Scientist: The surface this nanobody covers on the Pseudomonas acyl carrier protein runs along helices and neighbouring loops.

The target sequence is MPARNSIDSSSKESMRAAIEIKVREVVSEVSGEDVRKVRLDSSLVSLDCEDNVEEIADAIQDEFDLDQIDDDVVEGWRTVGDICRYVLKYP

The starting nanobody is QVQLVESGGGLVQPGRSLRLSCAASGYTLGRSRQAWYRQAPGKQRELVASIIGKNVTVYADSVKGRFTISRDNGKNTVYLQMNSLKPEDTAVYYCNVVELNYWGQGTQVTVSS

The two are predicted to dock like this:
Amino acid sequence: MPARNSIDSSSKESMRAAIEIKVREVVSEVSGEDVRKVRLDSSLVSLDCEDNVEEIADAIQDEFDLDQIDDDVVEGWRTVGDICRYVLKYP
Amino acid sequence: QVQLVESGGGLVQPGRSLRLSCAASGYTLGRSRQAWYRQAPGKQRELVASIIGKNVTVYADSVKGRFTISRDNGKNTVYLQMNSLKPEDTAVYYCNVVELNYWGQGTQVTVSS
Repeated sequence: MPARNSIDSSSKESMRAAIEIKVREVVSEVSGEDVRKVRLDSSLVSLDCEDNVEEIADAIQDEFDLDQIDDDVVEGWRTVGDICRYVLKYP
Repeated sequence: QVQLVESGGGLVQPGRSLRLSCAASGYTLGRSRQAWYRQAPGKQRELVASIIGKNVTVYADSVKGRFTISRDNGKNTVYLQMNSLKPEDTAVYYCNVVELNYWGQGTQVTVSS
């Protein structure tokens, strides 16, 4: 049976980092902004993403194999980090 | 009852390849996240690879470029393709459904000249 420290904070941080990288890439692709300007605290409005937020949600659903994200959740996203936190908690 | 069964381990010479399989029963893998971990004698268990999205994978630095995690939803099975095996890869390999903390019993991989 697995040792008690096999799912430690290091493994969780690696998975979180991968989620963050992919979310930033999706936002960069949809917004047209350079990924280096797409940070977790970046505002979706500042990235000119307010007209594209549903396209971002669709891409996130596809990349991470998620069920359709409720409109209320998508409408509540303000920063790139909000998206990352949603994906991290899923399922 | 959820079961994860690893297979495909064995004794191989350095430079050879193995493919590990983790077949799930009682649970559908397609919307969950899976990982392979390994544990060598006297060492802590370490993450080897994880699949957390369609094109979102994580690899330990020591295996990048040599190992590939994949999933076949039709067979409800996750795989670890291990190429260019080294003696340092010797360990028991476990598959895991990440958020649910379900674990298999492990499969031994031994890489020895």

Numbering is sequential along each chain, not by an antibody scheme. How do they meet?

Colleague: All structures and binding changes here are computed, not measured in a lab. Binder Y37, L47, I52, V56, V58 and V98 cover a helical stretch including target S11, M15 and I19. Binder K54, R71 and R31 form salt bridges with target D62, D65 and D67, respectively. Each design modifies the best so far, which we call the template.

Scientist: What happens to binding in the R31I/V98E design?

Colleague: It likely falls sharply, and no reliable bound arrangement emerges. In CDR1, isoleucine cannot keep R31's salt bridge to target D67. In CDR3, glutamate puts a charge where V98 rests against the nonpolar target M15. Either could be responsible.

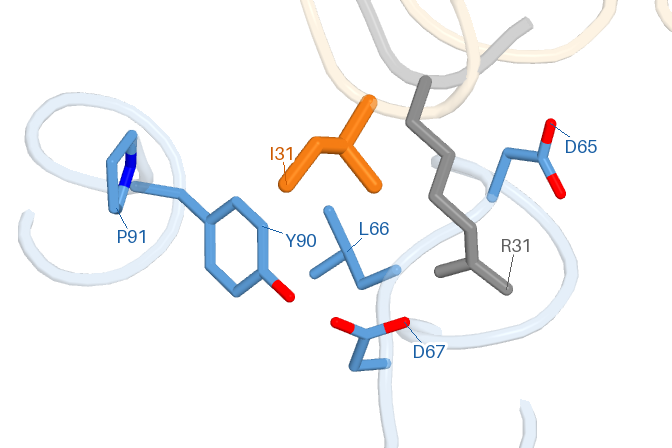
R31I near target D65, D67 and Y90, with the old side chain gray, the new one orange and target residues blue. The close-ups each come from a single predicted structure, whose polar contacts are dashed; some don't hold up in repeat predictions, and the text doesn't count them.

Scientist: Does R33T/A35I/V58T improve the fit?

Colleague: No, predicted binding is far worse, with no dependable docking. Binder R33 hydrogen-bonds to the backbone of target V87 and Y90, which threonine is probably too short to reach. A35I adds bulk near target M15, and V58T adds polarity against target S14. The starting design remains the template.

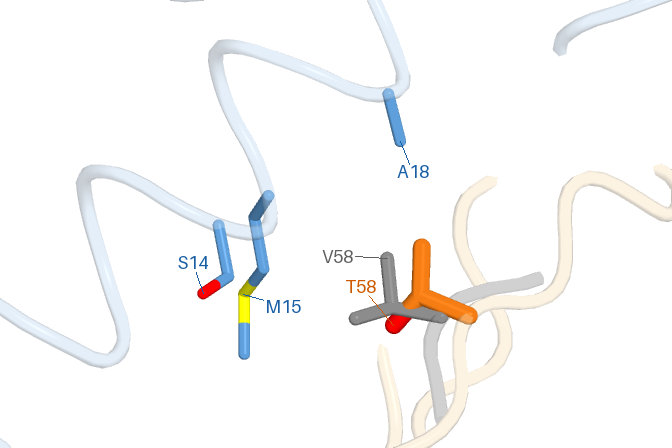
V58T laid onto the earlier design's pose, beside target S14, M15 and A18.

Scientist: Does I52V/N55D/N101D hurt binding?

Colleague: No, it is predicted to help. In CDR2, the smaller V52 keeps isoleucine's contacts with target M15 and I19. Binder N55 only grazes target K22, whereas D55 forms a salt bridge with it, a plausible gain despite the like charge of target E63 nearby. Binder D101 has no lasting contact. All three replacements enter the template.

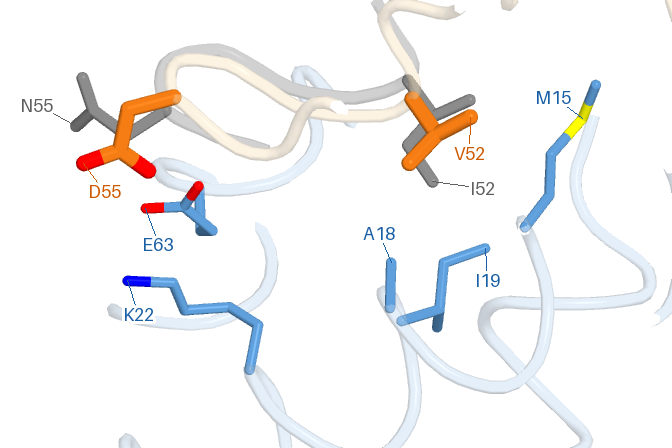
I52V and N55D among target M15, I19, K22 and E63.

Scientist: Does Y27F/G30K/R31G tend to improve or spoil binding?

Colleague: It seems to do neither in the prediction. The binder repositions, with K30 lying against target D65, which glycine only brushes, while G31 gives up the salt bridge to target D67. Position 27 stays clear of the target. Gains in CDR2 may offset losses at binder R33 and Y37. The template stands.

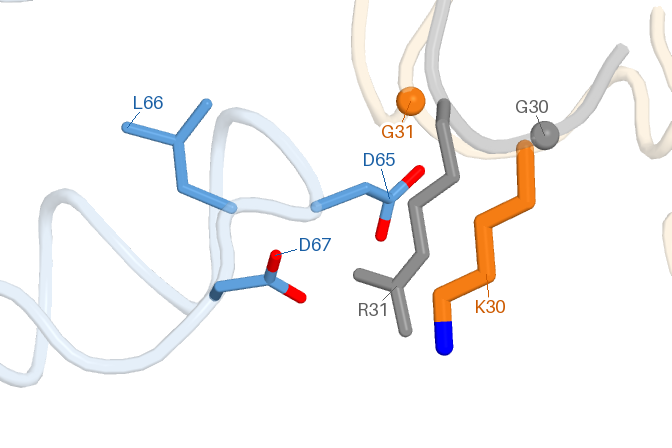
R31G and G30K beside target D65, L66 and D67.

Scientist: Any binding penalty from G30N/A35V/E99D?

Colleague: Yes, a predicted penalty. Binder E99 rests against target P91, and the shorter aspartate loses that contact. Binder N30 and V35 add nothing substantial, and the hydrogen bond from binder Y37 to target S11 disappears. The loss may be spread across the interface.

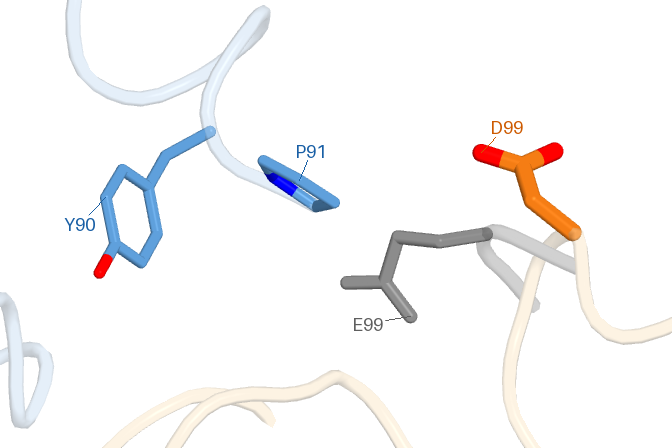
E99D near target Y90 and P91.

Scientist: What happens to binding with G30R/R33W/E99D?

Colleague: It likely stays put, though the binder sits differently. Its R30 reaches target D67 with a salt bridge, and W33 trades a hydrogen bond to target V87 for contact with target K12, M15 and I19. Binder D99 now pairs with target K12. Binder S50 and V98 lose target M15, however, perhaps cancelling the gains.

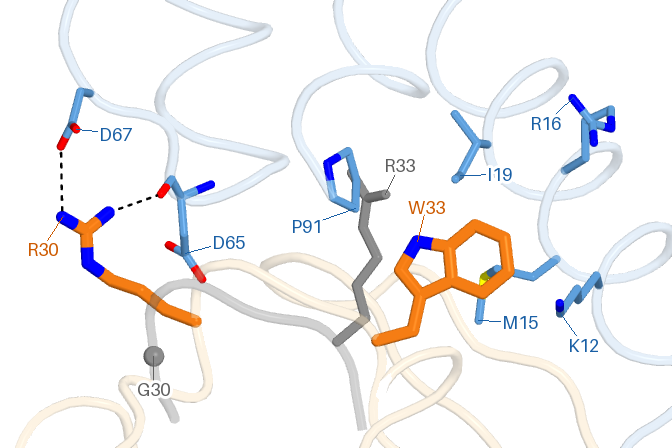
R33W and G30R with target K12, M15, I19, D65 and D67.

Scientist: Does R31H/R33K/V98N improve complementarity?

Colleague: No, modelled binding is about unchanged. The binder resettles, and H31 exchanges the salt bridge for contact with target L66 and Y90 and a hydrogen bond to the target P91 backbone. Binder K33 and N98 lose their predecessors' holds on target V87 and M15. Those contacts seem replaceable, but the template stays.

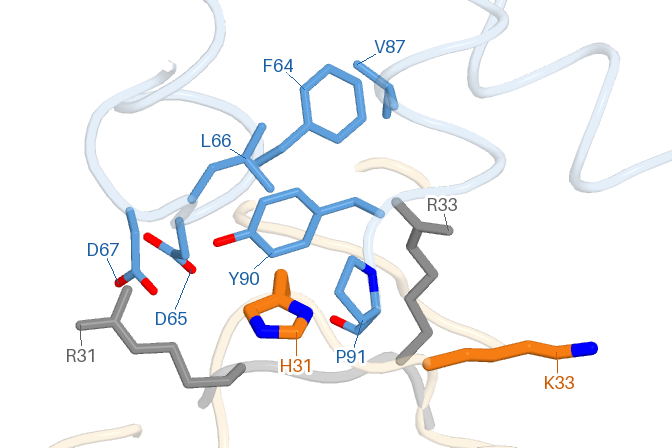
R31H and R33K near target L66, D67, V87, Y90 and P91.

Scientist: Does R31Q/D55Y/D101G hurt binding?

Colleague: Yes, badly in the prediction, which finds no convincing complex. Neutral residues at binder positions 31 and 55 cannot form the salt bridges to target D67 and K22. Since other designs tolerate losing R31, I suspect the bulky tyrosine, though G101 could also loosen CDR3.

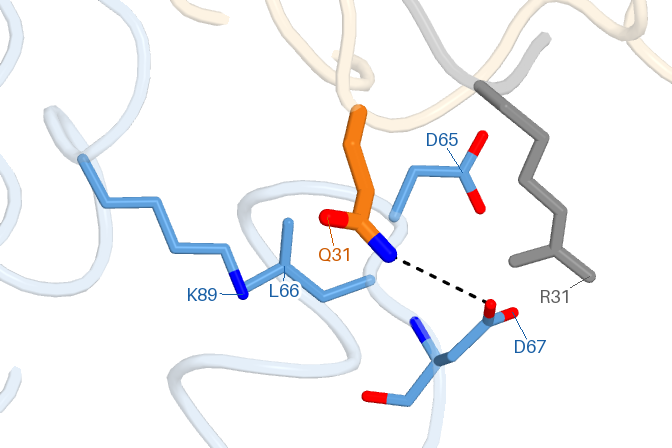
R31Q near target D65, L66, D67 and K89.

Scientist: Is V52G/E99D/D101N more likely to improve or spoil binding?

Colleague: It is predicted to spoil it severely, leaving the docking uncertain. Glycine removes the side chain covering target M15 and I19, probably leaving a hollow over that greasy patch. Binder D99 appears in a tolerated design and N101 is the original residue, so V52G is the leading suspect.

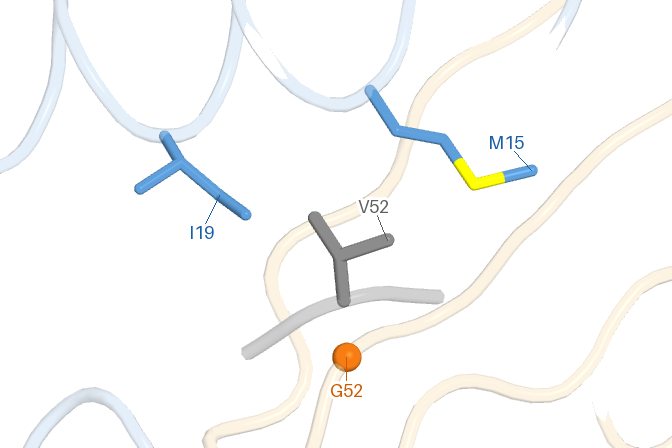
V52G laid onto the earlier design's pose, facing target M15 and I19.

Scientist: Any penalty from R33V/V56H?

Colleague: Yes, computed binding drops. Binder V33 touches target M15 in place of arginine's hydrogen bond. Binder H56 keeps valine's contacts with target A18 and K22 but loses E63, and binder K54 loses its backbone hydrogen bond to that same residue. The larger ring may unseat CDR2, which new framework contacts around target D8 apparently cannot offset.

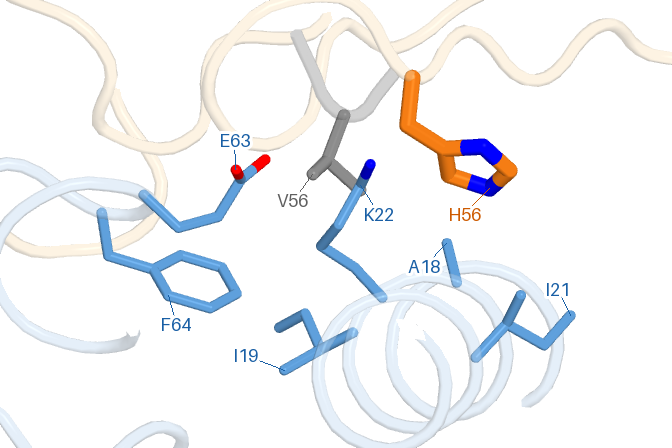
V56H among target A18, K22, E63 and F64.

Scientist: What happens to binding with G30W/R33W/G53Q?

Colleague: It likely plummets, and the model cannot place the binder with confidence. W33 is tolerated in an earlier design, so attention falls on the lost glycines. Binder G30 lies near target D65, and G53 near target E63 and F64. Position 30 accepts long side chains, so crowding at 53 is plausible, though unproven.

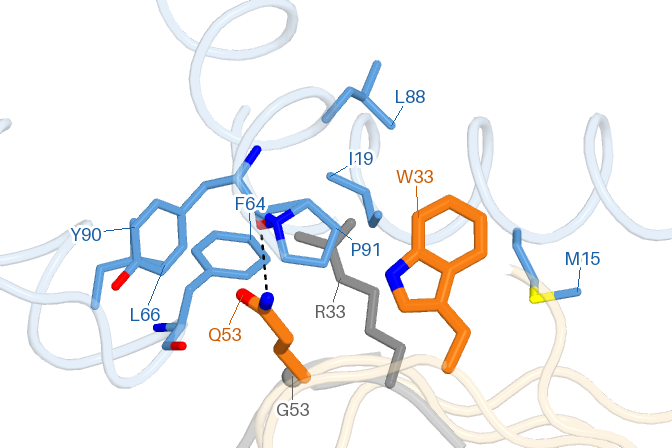
R33W and G53Q near target M15, I19, F64 and L66.

Scientist: Does R31G/R33I/E99Q make a better match?

Colleague: Yes, predicted binding improves, with the binder reseated. Its G31 swaps the salt bridge for a backbone-to-backbone hydrogen bond with target D65. Binder I33 lies against target M15 instead of bonding to V87. Binder Q99 keeps target P91 and adds a hydrogen bond to the target Y90 backbone, while V52 gains target F64. Shedding long, charged side chains may allow a snugger fit. Together these replacements join the template.

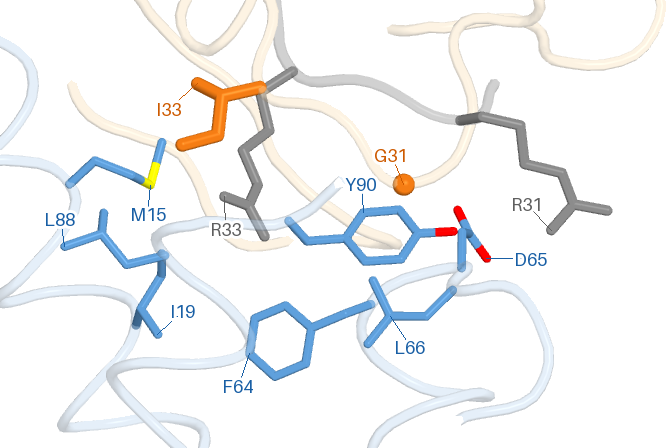
R31G and R33I with target M15, F64, D65 and Y90.

Scientist: Does I51E/V52S/G53L hurt binding?

Colleague: Yes, the predicted loss is large, and no trustworthy complex forms. Serine puts a hydroxyl where binder V52 meets the nonpolar target M15, I19 and F64. Leucine adds bulk at binder G53, beside target E63 to D65. Binder I51 hardly meets the target, but a charge there could disturb the nanobody's own core.

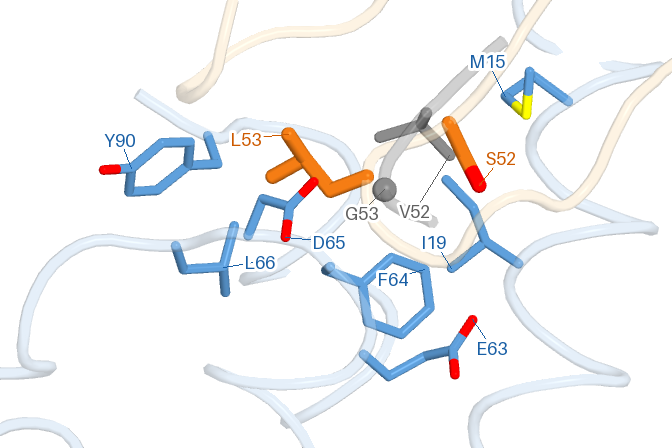
V52S and G53L laid onto the earlier design's pose, near target M15, I19, E63 and F64.

Scientist: Does Y27F/G30K tend to help or harm binding?

Colleague: It is predicted to help, and both replacements enter the template. The contacts explain little. Binder F27 loses a glancing touch on target P91, and K30 only skims target D65 and D67, although its charge suits them. Binder V98 gains target K12, while G31 loses its hydrogen bond. The same pair with R31G is neutral on the earlier template, so context seems to matter.

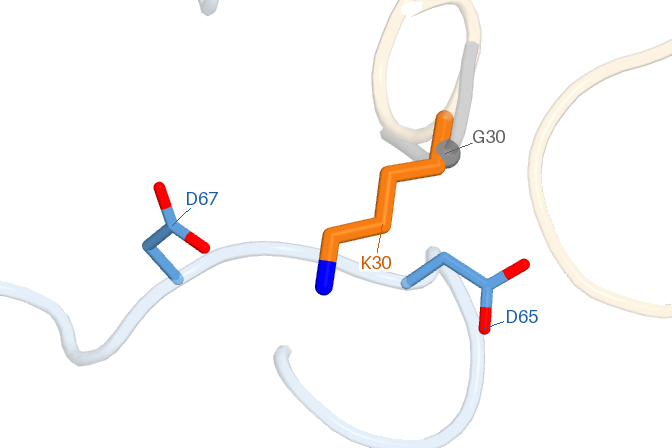
G30K beside target D65 and D67.

Scientist: Any penalty from G31R/I51V/L100I?

Colleague: Yes, a heavy one in the model. Where glycine only skirts the target, binder R31 regains the salt bridge to target D67 and touches Y90. But binder V56 loses target I19 and F64, and V58 loses target S14. Neither position 51 nor 100 contacts the target steadily. The salt bridge may be worth less than the lost packing.

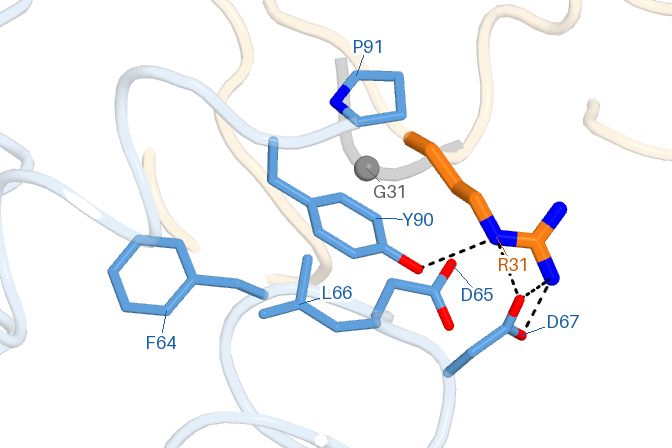
G31R among target D65, L66, D67 and Y90.

Scientist: What happens to binding with K30Y/S50R/T57S?

Colleague: It likely goes far down. Binder Y30 engages target D65 and L66 more than lysine does, including backbone hydrogen bonds. Binder R50 touches target M15 as serine does, position 57 stays marginal, and V98 loses target K12. The contacts hardly account for the drop, though a bulky charge beside methionine could be costly.

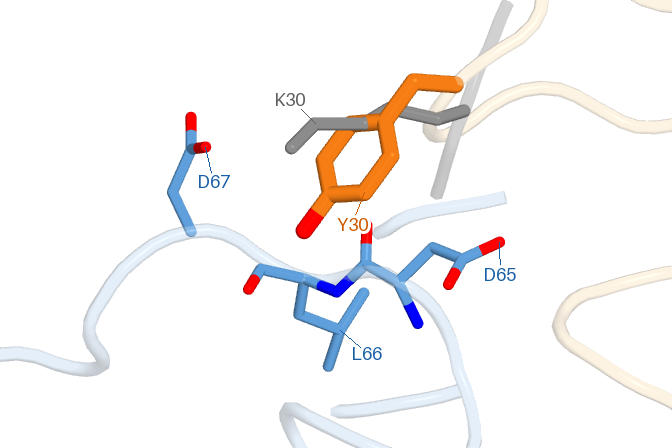
K30Y beside target D65, L66 and D67.

Scientist: Does I51L/V98A improve the fit?

Colleague: No, predicted binding is much worse. Alanine loses binder V98's contact with target K12, while L51 gains only a faint touch on target M15. Every design replacing I51 fares poorly, hinting that it supports CDR2, but it never changes alone.

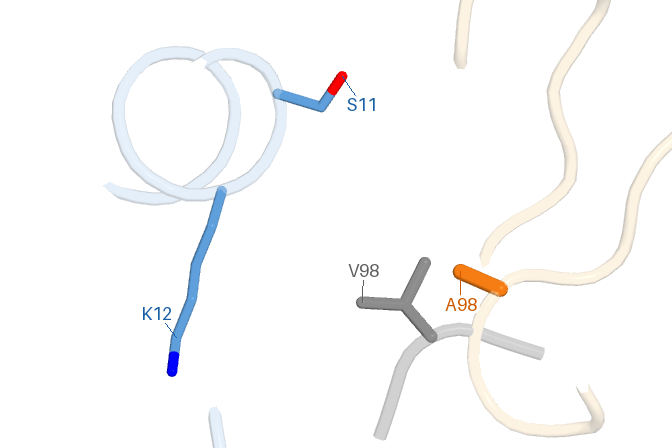
V98A near target S11 and K12.

Scientist: Which design is best overall?

Colleague: The template carrying Y27F/G30K/R31G/R33I/I52V/N55D/E99Q/N101D. It is predicted to bind far better than the start, although its modelled interface is only moderately certain.

Its sequence is QVQLVESGGGLVQPGRSLRLSCAASGFTLKGSIQAWYRQAPGKQRELVASIVGKDVTVYADSVKGRFTISRDNGKNTVYLQMNSLKPEDTAVYYCNVVQLDYWGQGTQVTVSS

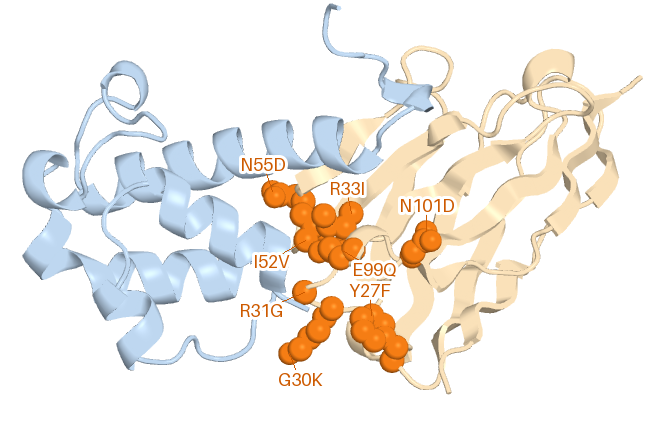
The whole final complex, target pale blue and binder pale orange, with side chains that differ from the start as orange spheres.

Scientist: So what does this target want from a binder?

Colleague: The predictions favor compact nonpolar side chains over its helical patch, with matched charges around it. Binder V52, V56 and V58 cover target M15, A18, I19 and F64, with a small S50 alongside. Binder Y37 and L47 cover target S11, and V98 meets target K12. Positive K54 and R71 pair with target D62 and D65, and negative D55 with target K22. Glycine at binder 31, isoleucine at 33 and glutamine at 99 do well as a set, as do F27 and K30 added to them.

The predictions disfavor designs that remove or polarize the side chain at binder 52, add bulk at 50, 53, 55 or 56, or alter I51. Those lessons are inferred from grouped replacements. They also caution against adding a salt bridge or hydrogen bond while loosening the nonpolar contacts at the centre.